Q: The target is a bacterial glutaredoxin domain-containing protein: MPPIDVLILTQDYCGFCEEARAVFQRLTREFPLSIAILDINSPEGQELAARGGVLFPPGVFIGGEPFCYGRPSEQKIRREMERRLSRSP

The starting nanobody is: QVQLVESGGGLVQPGGSLRLSCAASGFYFFLFHMNWVRQPPGKGLEWVSDIDPKNGKTTYADSVEGRFTIIRDNDKKMVYLQMTSLKTEDTAVYYCARGAYVYGYGRTTFVLDYEGQGTQVTVSS

Predicted structure:
Amino acid sequence: MPPIDVLILTQDYCGFCEEARAVFQRLTREFPLSIAILDINSPEGQELAARGGVLFPPGVFIGGEPFCYGRPSEQKIRREMERRLSRSP
Amino acid sequence: QVQLVESGGGLVQPGGSLRLSCAASGFYFFLFHMNWVRQPPGKGLEWVSDIDPKNGKTTYADSVEGRFTIIRDNDKKMVYLQMTSLKTEDTAVYYCARGAYVYGYGRTTFVLDYEGQGTQVTVSS
């Protein structure tokens, strides 16, 4: 079963980033996830934030596409995980 | 969508050289291990080489070490396999493969989760 790619742009001292990490950590109980964490202040993080329209951390990319940023919603993220898993071949 | 496209295969004599290419798209290339695997005629898949995205460390199967070199170019999203001192035993379809750590159900597993369609290398007199 192919994993769902998740990329999270984060920074230090970021409460919403901690919340996002916790959401995805809980979701690993139900979904196979490939999770990468990248510093939003790194050169690669800045490029992705600009390309993805991420105005403030955390930035969440699912399946290589911008998904959301800022305050995480576990329900919204869970629905997206469920949608991608149902489309899996 | 993740896509890997291999090229550069062909017919070469023993002792010859060949360079394989793999073009990657549909994922953040710089975050993933990249691998070469091969399938000799009538046999199963055989792991050939890995390159670490973080530090660029390379590893090789014993059968190819010293003869093959894996190279990545993050700017071009390309992986190469430079093959030298080729032997008839190197005849195979060569696949580029993406390596990922997968987190699920309380476990962490390293898997080769995507591969291309392959490129044929034939080493023959």
């Amino acid at each position: 079963m192919p994993p769902i790619d998740v990329l999270i742009l984060t920074q230090d001292y970021c409460g919403f980033c901690e919340e996002a990490r916790a959401v995805f950590q809980r979701l690993t109980r139900e979904f196979p996830l490939s999770i990468a964490i990248l510093d939003i202040n790194s050169p690669e993080g800045q490029e992705l934030a600009a390309r993805g329209g991420v105005l403030f951390p955390p930035g969440v990319f699912i399946g290589g596409e911008p998904f959301c940023y800022g305050r995480p919603s576990e329900q919204k993220i869970r629905r997206e995980m469920e949608r991608r898993l149902s489309r899996s071949p | 969508q993740v896509q890997l496209v291999e090229s550069g295969g062909g017919l070469v004599q023993p002792g010859g050289s060949l360079r394989l290419s793999c073009a990657a798209s549909g994922f953040y290339f710089f975050l993933f291990h990249m691998n070469w695997v091969r399938q000799p005629p009538g046999k199963g898949l055989e792991w050939v080489s890995d390159i670490d995205p973080k530090n660029g460390k390379t590893t090789y199967a014993d059968s190819v070490e010293g003869r093959f070199t894996i190279i990545r170019d993050n700017d071009k999203k390309m992986v190469y396999l430079q093959m030298t001192s080729l032997k008839t035993e190197d005849t195979a379809v060569y696949y580029c493969a993406r390596g990922a750590y997968v987190y699920g159900y309380g476990r962490t597993t390293f898997v080769l989760d995507y591969e291309g369609q392959g490129t044929q290398v034939t080493v023959s007199s």

A: Every structure and binding effect discussed here is inferred by computation, and none is measured.

Q: With both chains numbered sequentially, what does the binder mutation F30->I do?

A: F30, in CDR1, rests against target L38 and E44. Predicted affinity falls with isoleucine, so the starting design remains the parent. The mutant has no reliable pose, but a smaller, branched side chain may fail to span the surface that the ring covers.

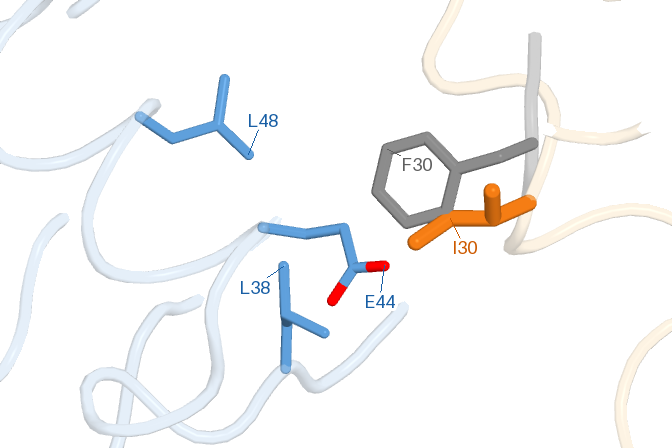
Binder F30->I is shown with target L38, E44 and L48, the old side chain in gray, the new one in orange and target residues in blue. The close-ups each come from a single predicted structure, whose polar contacts are dashed; the text follows the consensus of the predictions, so the two can differ.

Q: What about F30->R together with Y103->F?

A: Besides the ring over target L38 and E44, this changes a CDR3 tyrosine that contacts target T28 and I35 and shares a backbone hydrogen bond with L33. The pair is inferior by the score and is dropped. Its placement is uncertain. Arginine may suit the partly nonpolar patch poorly, though this mutant cannot separate the two effects.

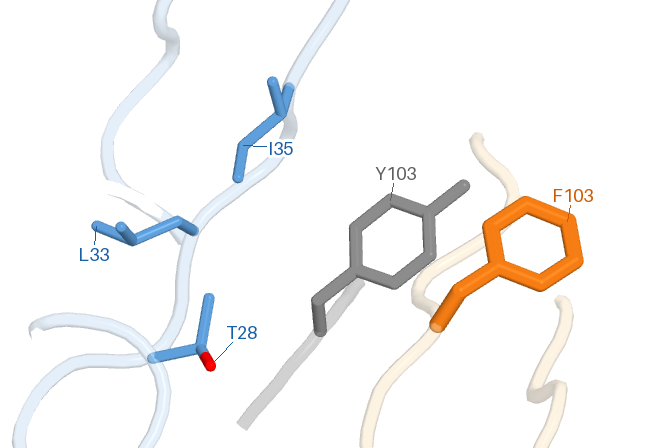
Y103->F is shown with target T28, L33 and I35, with the mutant laid onto the parent's pose.

Q: And F30->W with L31->N?

A: Binder F30 meets target L38 and E44, while its neighbour L31 touches L7 on a target strand. The modelled interface deteriorates, and the parent stays. No dependable pose emerges. Tryptophan could be too bulky, asparagine too polar beside a leucine, or both.

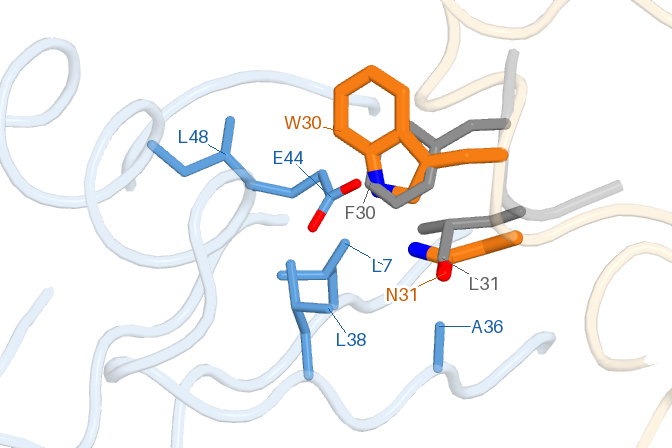
F30->W and L31->N are shown with target L7, A36, L38, E44 and L48.

Q: What happens with G104->Y in CDR3?

A: The glycine only grazes target T28, F31 and P32. Predicted affinity rises sharply, and this mutant becomes the parent. Tyrosine lies against target E30, F31 and P32, where a helix gives way to a loop, and binder F30 gains contact with target L48. The new ring probably buries nonpolar surface that glycine, lacking a side chain, leaves uncovered.

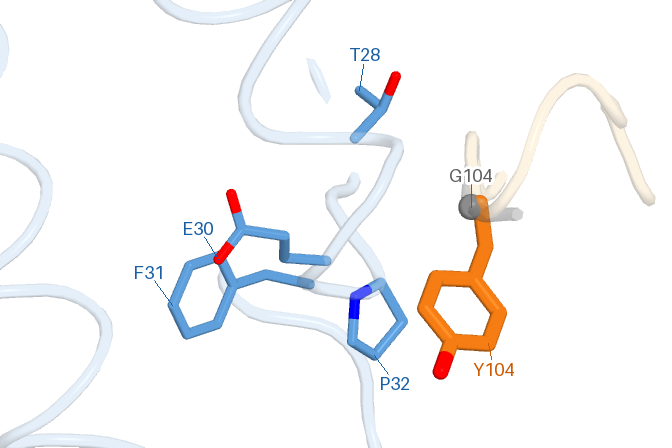
G104->Y is shown with target T28, E30, F31 and P32.

Q: How does Y101->F compare with that parent?

A: Binder Y101 sits in CDR3, at the fringe of target L33, S34 and I35. Predicted affinity is essentially unchanged, so tyrosine stays. Phenylalanine only brushes target L33 and S34, which suggests that the hydroxyl has little to do here.

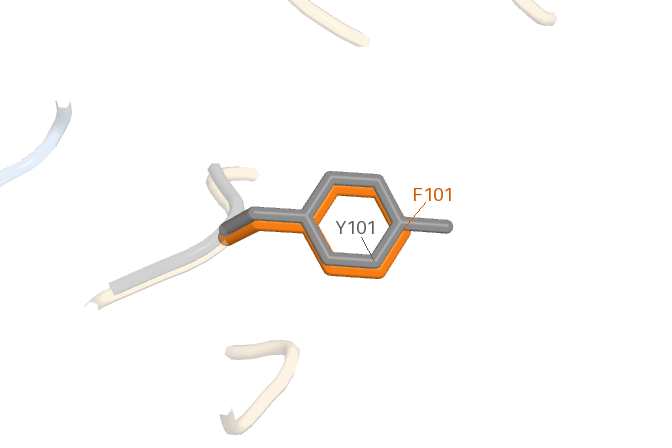
Y101->F is shown, with no target residue close enough to be drawn.

Q: And its neighbour, A100->H?

A: The alanine makes marginal contact with S34 on a target strand. This mutant is far inferior by the score and is set aside. It cannot be placed with confidence, so contacts offer no explanation. Possibly the larger ring crowds the interface or disturbs the shape of CDR3.

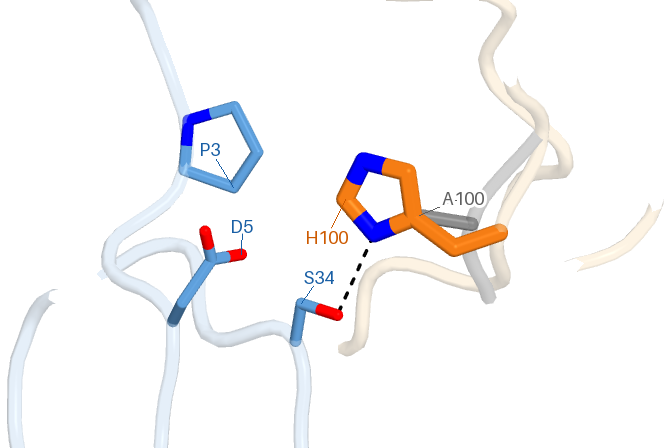
A100->H is shown with target P3, D5 and S34.

Q: What does Y103->A do?

A: Binder Y103 leans on target T28 and I35 and hydrogen bonds to the backbone of L33. The score is about level, and the parent is retained. Alanine keeps the T28 contact and the hydrogen bond but loses I35, while binder F30 loses target L48. The backbone pairing, which needs no ring, may be what matters most here.

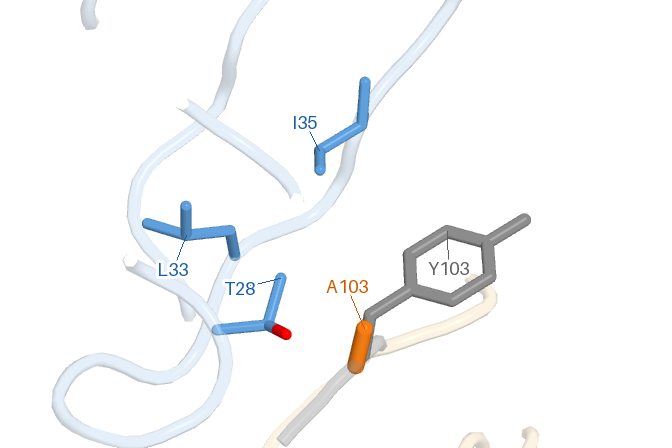
Y103->A is shown with target T28, L33 and I35.

Q: What about Y105->R, further along CDR3?

A: In the parent, Y105 touches target R29 and forms a hydrogen bond with target T28, backbone to backbone. The modelled interface improves, and R105 joins Y104 in the new parent. Arginine makes the same contacts, so they do not explain the gain. A longer-range attraction to target E30 is conceivable, but no salt bridge appears.

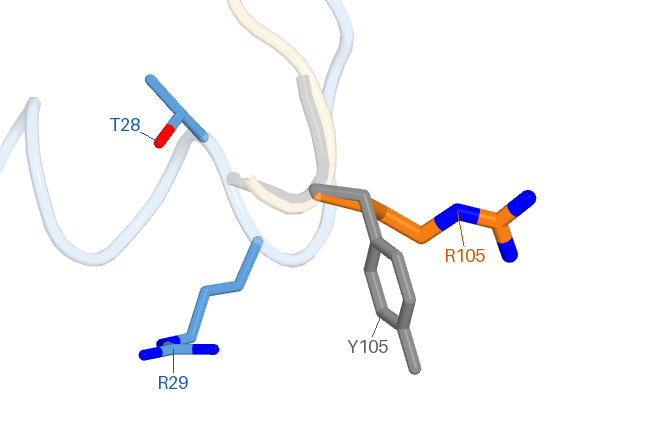
Y105->R is shown with target T28 and R29.

Q: Back in CDR1, how does F30->Y fare?

A: Binder F30 now covers target L38, E44 and L48. Predicted affinity falls, so phenylalanine is kept. Tyrosine holds only E44, and binder L31 loses a contact it has in the parent with target A36. The hydroxyl is probably costly to bury against the leucines and shifts the ring away from them.

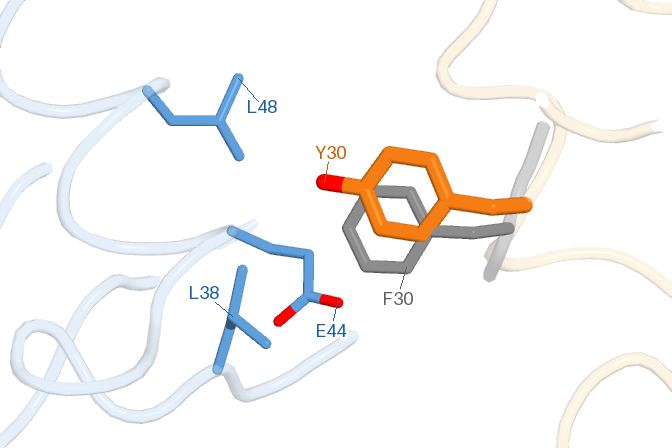
F30->Y is shown with target L38, E44 and L48.

Q: And Y103->F on its own?

A: The tyrosine still contacts target T28 and I35, with its backbone bonded to L33. The modelled interface is about as good as before, and the mutation is not adopted. Phenylalanine preserves all these interactions, so the hydroxyl seems dispensable. That points to F30->R as the likelier problem in the earlier pair, although the parent differs.

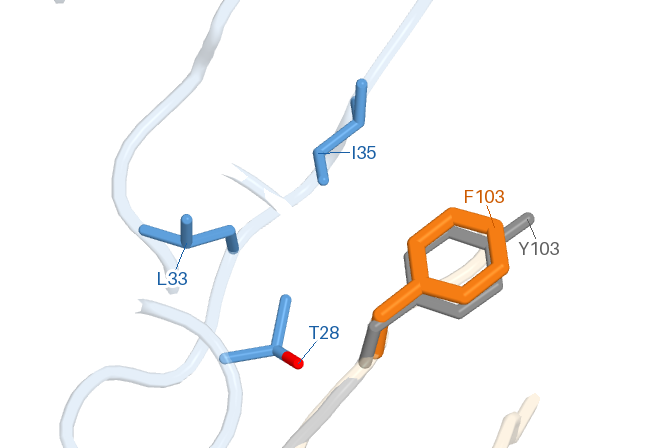
Y103->F is shown with target T28, L33 and I35.

Q: What comes of combining Y104->N and R105->W?

A: Binder Y104 covers target E30, F31 and P32, while R105 touches target R29 and bonds to the backbone of T28. Predicted affinity falls steeply, and neither mutation is kept. There is no trustworthy pose to inspect. Losing the ring at 104 is a plausible cause, but the bulky tryptophan may contribute.

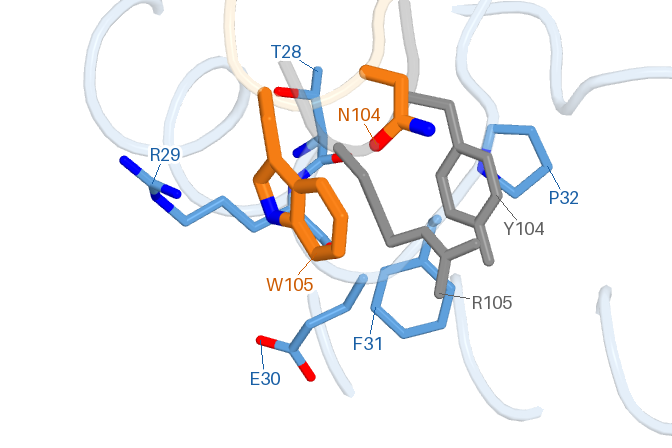
Y104->N and R105->W are shown with target T28, R29, E30, F31 and P32, with the mutant laid onto the parent's pose.

Q: And F30->H with R105->D?

A: Binder F30 sits on target L38, E44 and L48, and R105 meets the target helix at T28 and R29. The modelled interface deteriorates badly, leaving the parent in place. Histidine retains only E44, and aspartate keeps the backbone bond to T28 but loses R29. Binder Y28 also loses target F61 and G64, including its hydrogen bond to the latter. Histidine may be too polar for the leucines, and aspartate may be repelled by target E30, but neither effect is isolated.

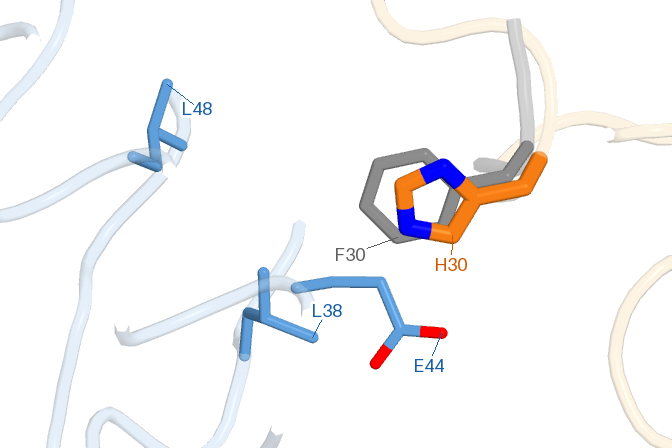
F30->H is shown with target L38, E44 and L48.

Q: What does Y104->I do alone?

A: It replaces the ring lying across target E30, F31 and P32. The mutant is far inferior by the score, so Y104 stays. Isoleucine merely skims target T28, and a new backbone hydrogen bond from binder G106 to T28 does not compensate. Hydrophobicity alone seems insufficient, and the site probably needs the reach and flat face of a ring.

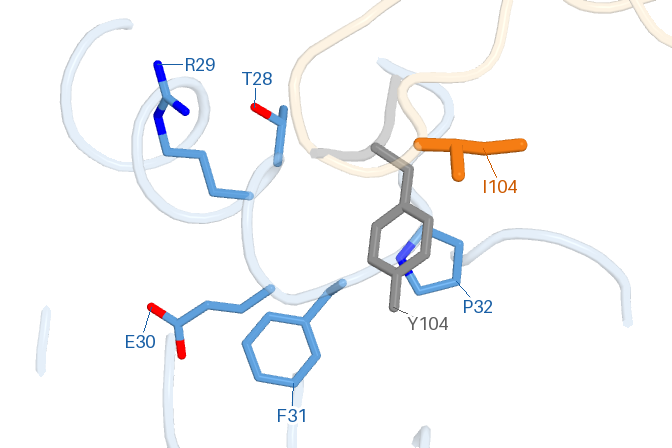
Y104->I is shown with target T28, R29, E30, F31 and P32.

Q: How about L31->V with F32->H, both in CDR1?

A: Binder L31 contacts target L7 and A36, whereas F32 scarcely reaches target D5 and S34. Predicted affinity falls, and the pair is discarded. Valine keeps the leucine's partners, histidine just brushes S34, and binder D113 loses target P3. These small shifts do not clearly explain the result. Either original residue might help to shape the loop.

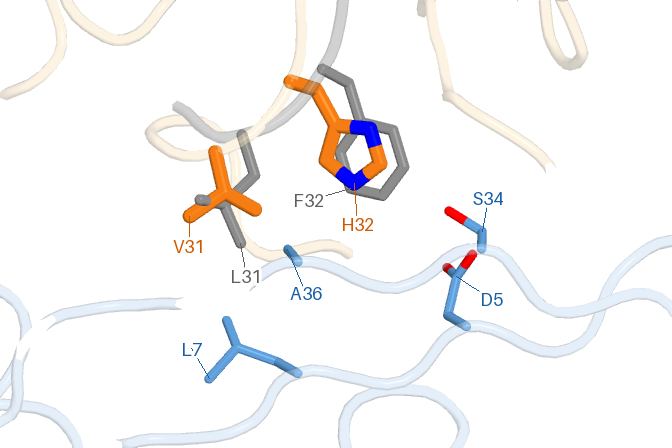
L31->V and F32->H are shown with target D5, L7, S34 and A36.

Q: What happens with Y28->F and Y114->N?

A: Binder Y28, in CDR1, nestles against target L7, L48, F61 and G64 and hydrogen bonds to the G64 backbone. Y114, at the end of CDR3, touches target P2. The mutant is superior by the score and becomes the parent. F28 keeps the packing without the hydrogen bond, and N114 has no lasting target contact. Binder Y104 gains target M1, while binder D113 leaves target P3 and no longer lies near the like-charged target D5. Relief of that repulsion may help, but neither mutation can be credited alone.

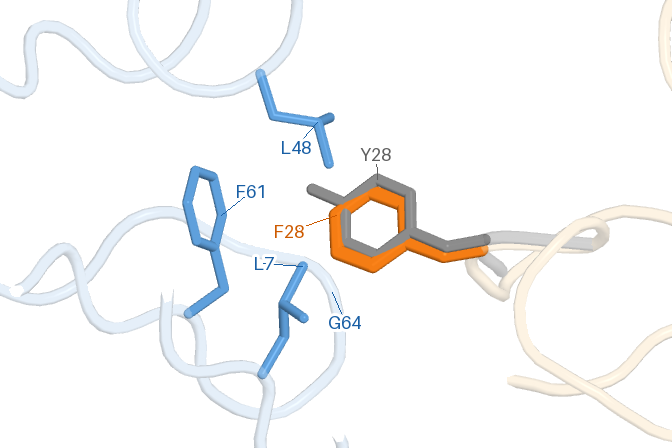
Y28->F is shown with target L7, L48, F61 and G64.

Q: And F28->M?

A: The binder's phenylalanine contacts target L7, L48, F61 and G64. Predicted affinity holds roughly steady, and F28 is retained. Methionine loses L48 but keeps the rest, suggesting that a flexible nonpolar chain can fill this site about as well as a ring.

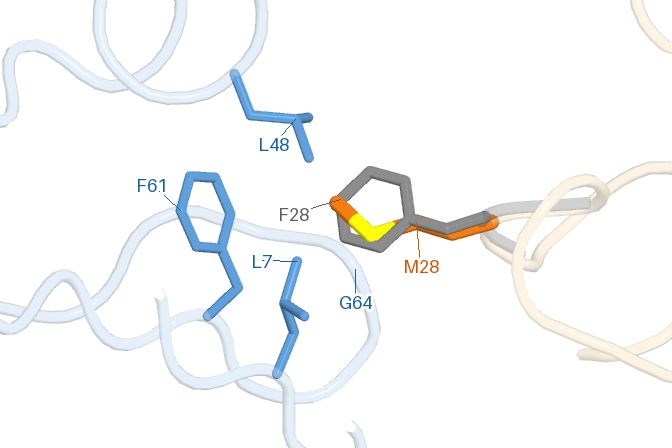
F28->M is shown with target L7, L48, F61 and G64.

Q: Which design is best overall?

A: The one carrying Y28->F, G104->Y, Y105->R and Y114->N is far superior to the start by the score, and its interface is predicted with confidence. Its sequence is: QVQLVESGGGLVQPGGSLRLSCAASGFFFFLFHMNWVRQPPGKGLEWVSDIDPKNGKTTYADSVEGRFTIIRDNDKKMVYLQMTSLKTEDTAVYYCARGAYVYYRGRTTFVLDNEGQGTQVTVSS

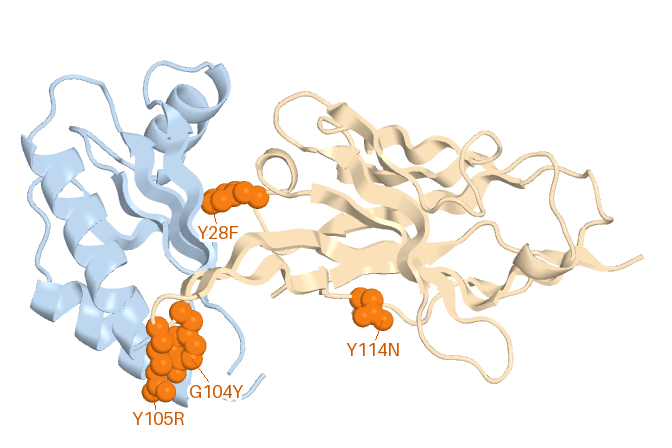
The whole final complex is shown with the target in pale blue, the binder in pale orange and the side chains that differ from the start as orange spheres.

Q: What does this target want from a binder?

A: The predictions favor nonpolar CDR1 side chains over target L7, L38, L48 and F61. Binder position 28 accepts phenylalanine or methionine, position 30 prefers phenylalanine among the residues tried, and L31 adds contact with target L7.

In CDR3, they favor tyrosine at 104 across target E30, F31 and P32, and arginine over tyrosine at 105. Backbone hydrogen bonds join binder 103 to target L33 and binder 105 to target T28, with the side chain at 103 fairly free to vary. Binder R98 forms a salt bridge with target D5, and V102 rests on target P3 and P32, though no mutant tests either.

The predictions argue against isoleucine or tyrosine at binder 30, histidine at 100 and removing the ring at 104. More tentatively, they disfavor an acidic binder side chain close to target D5.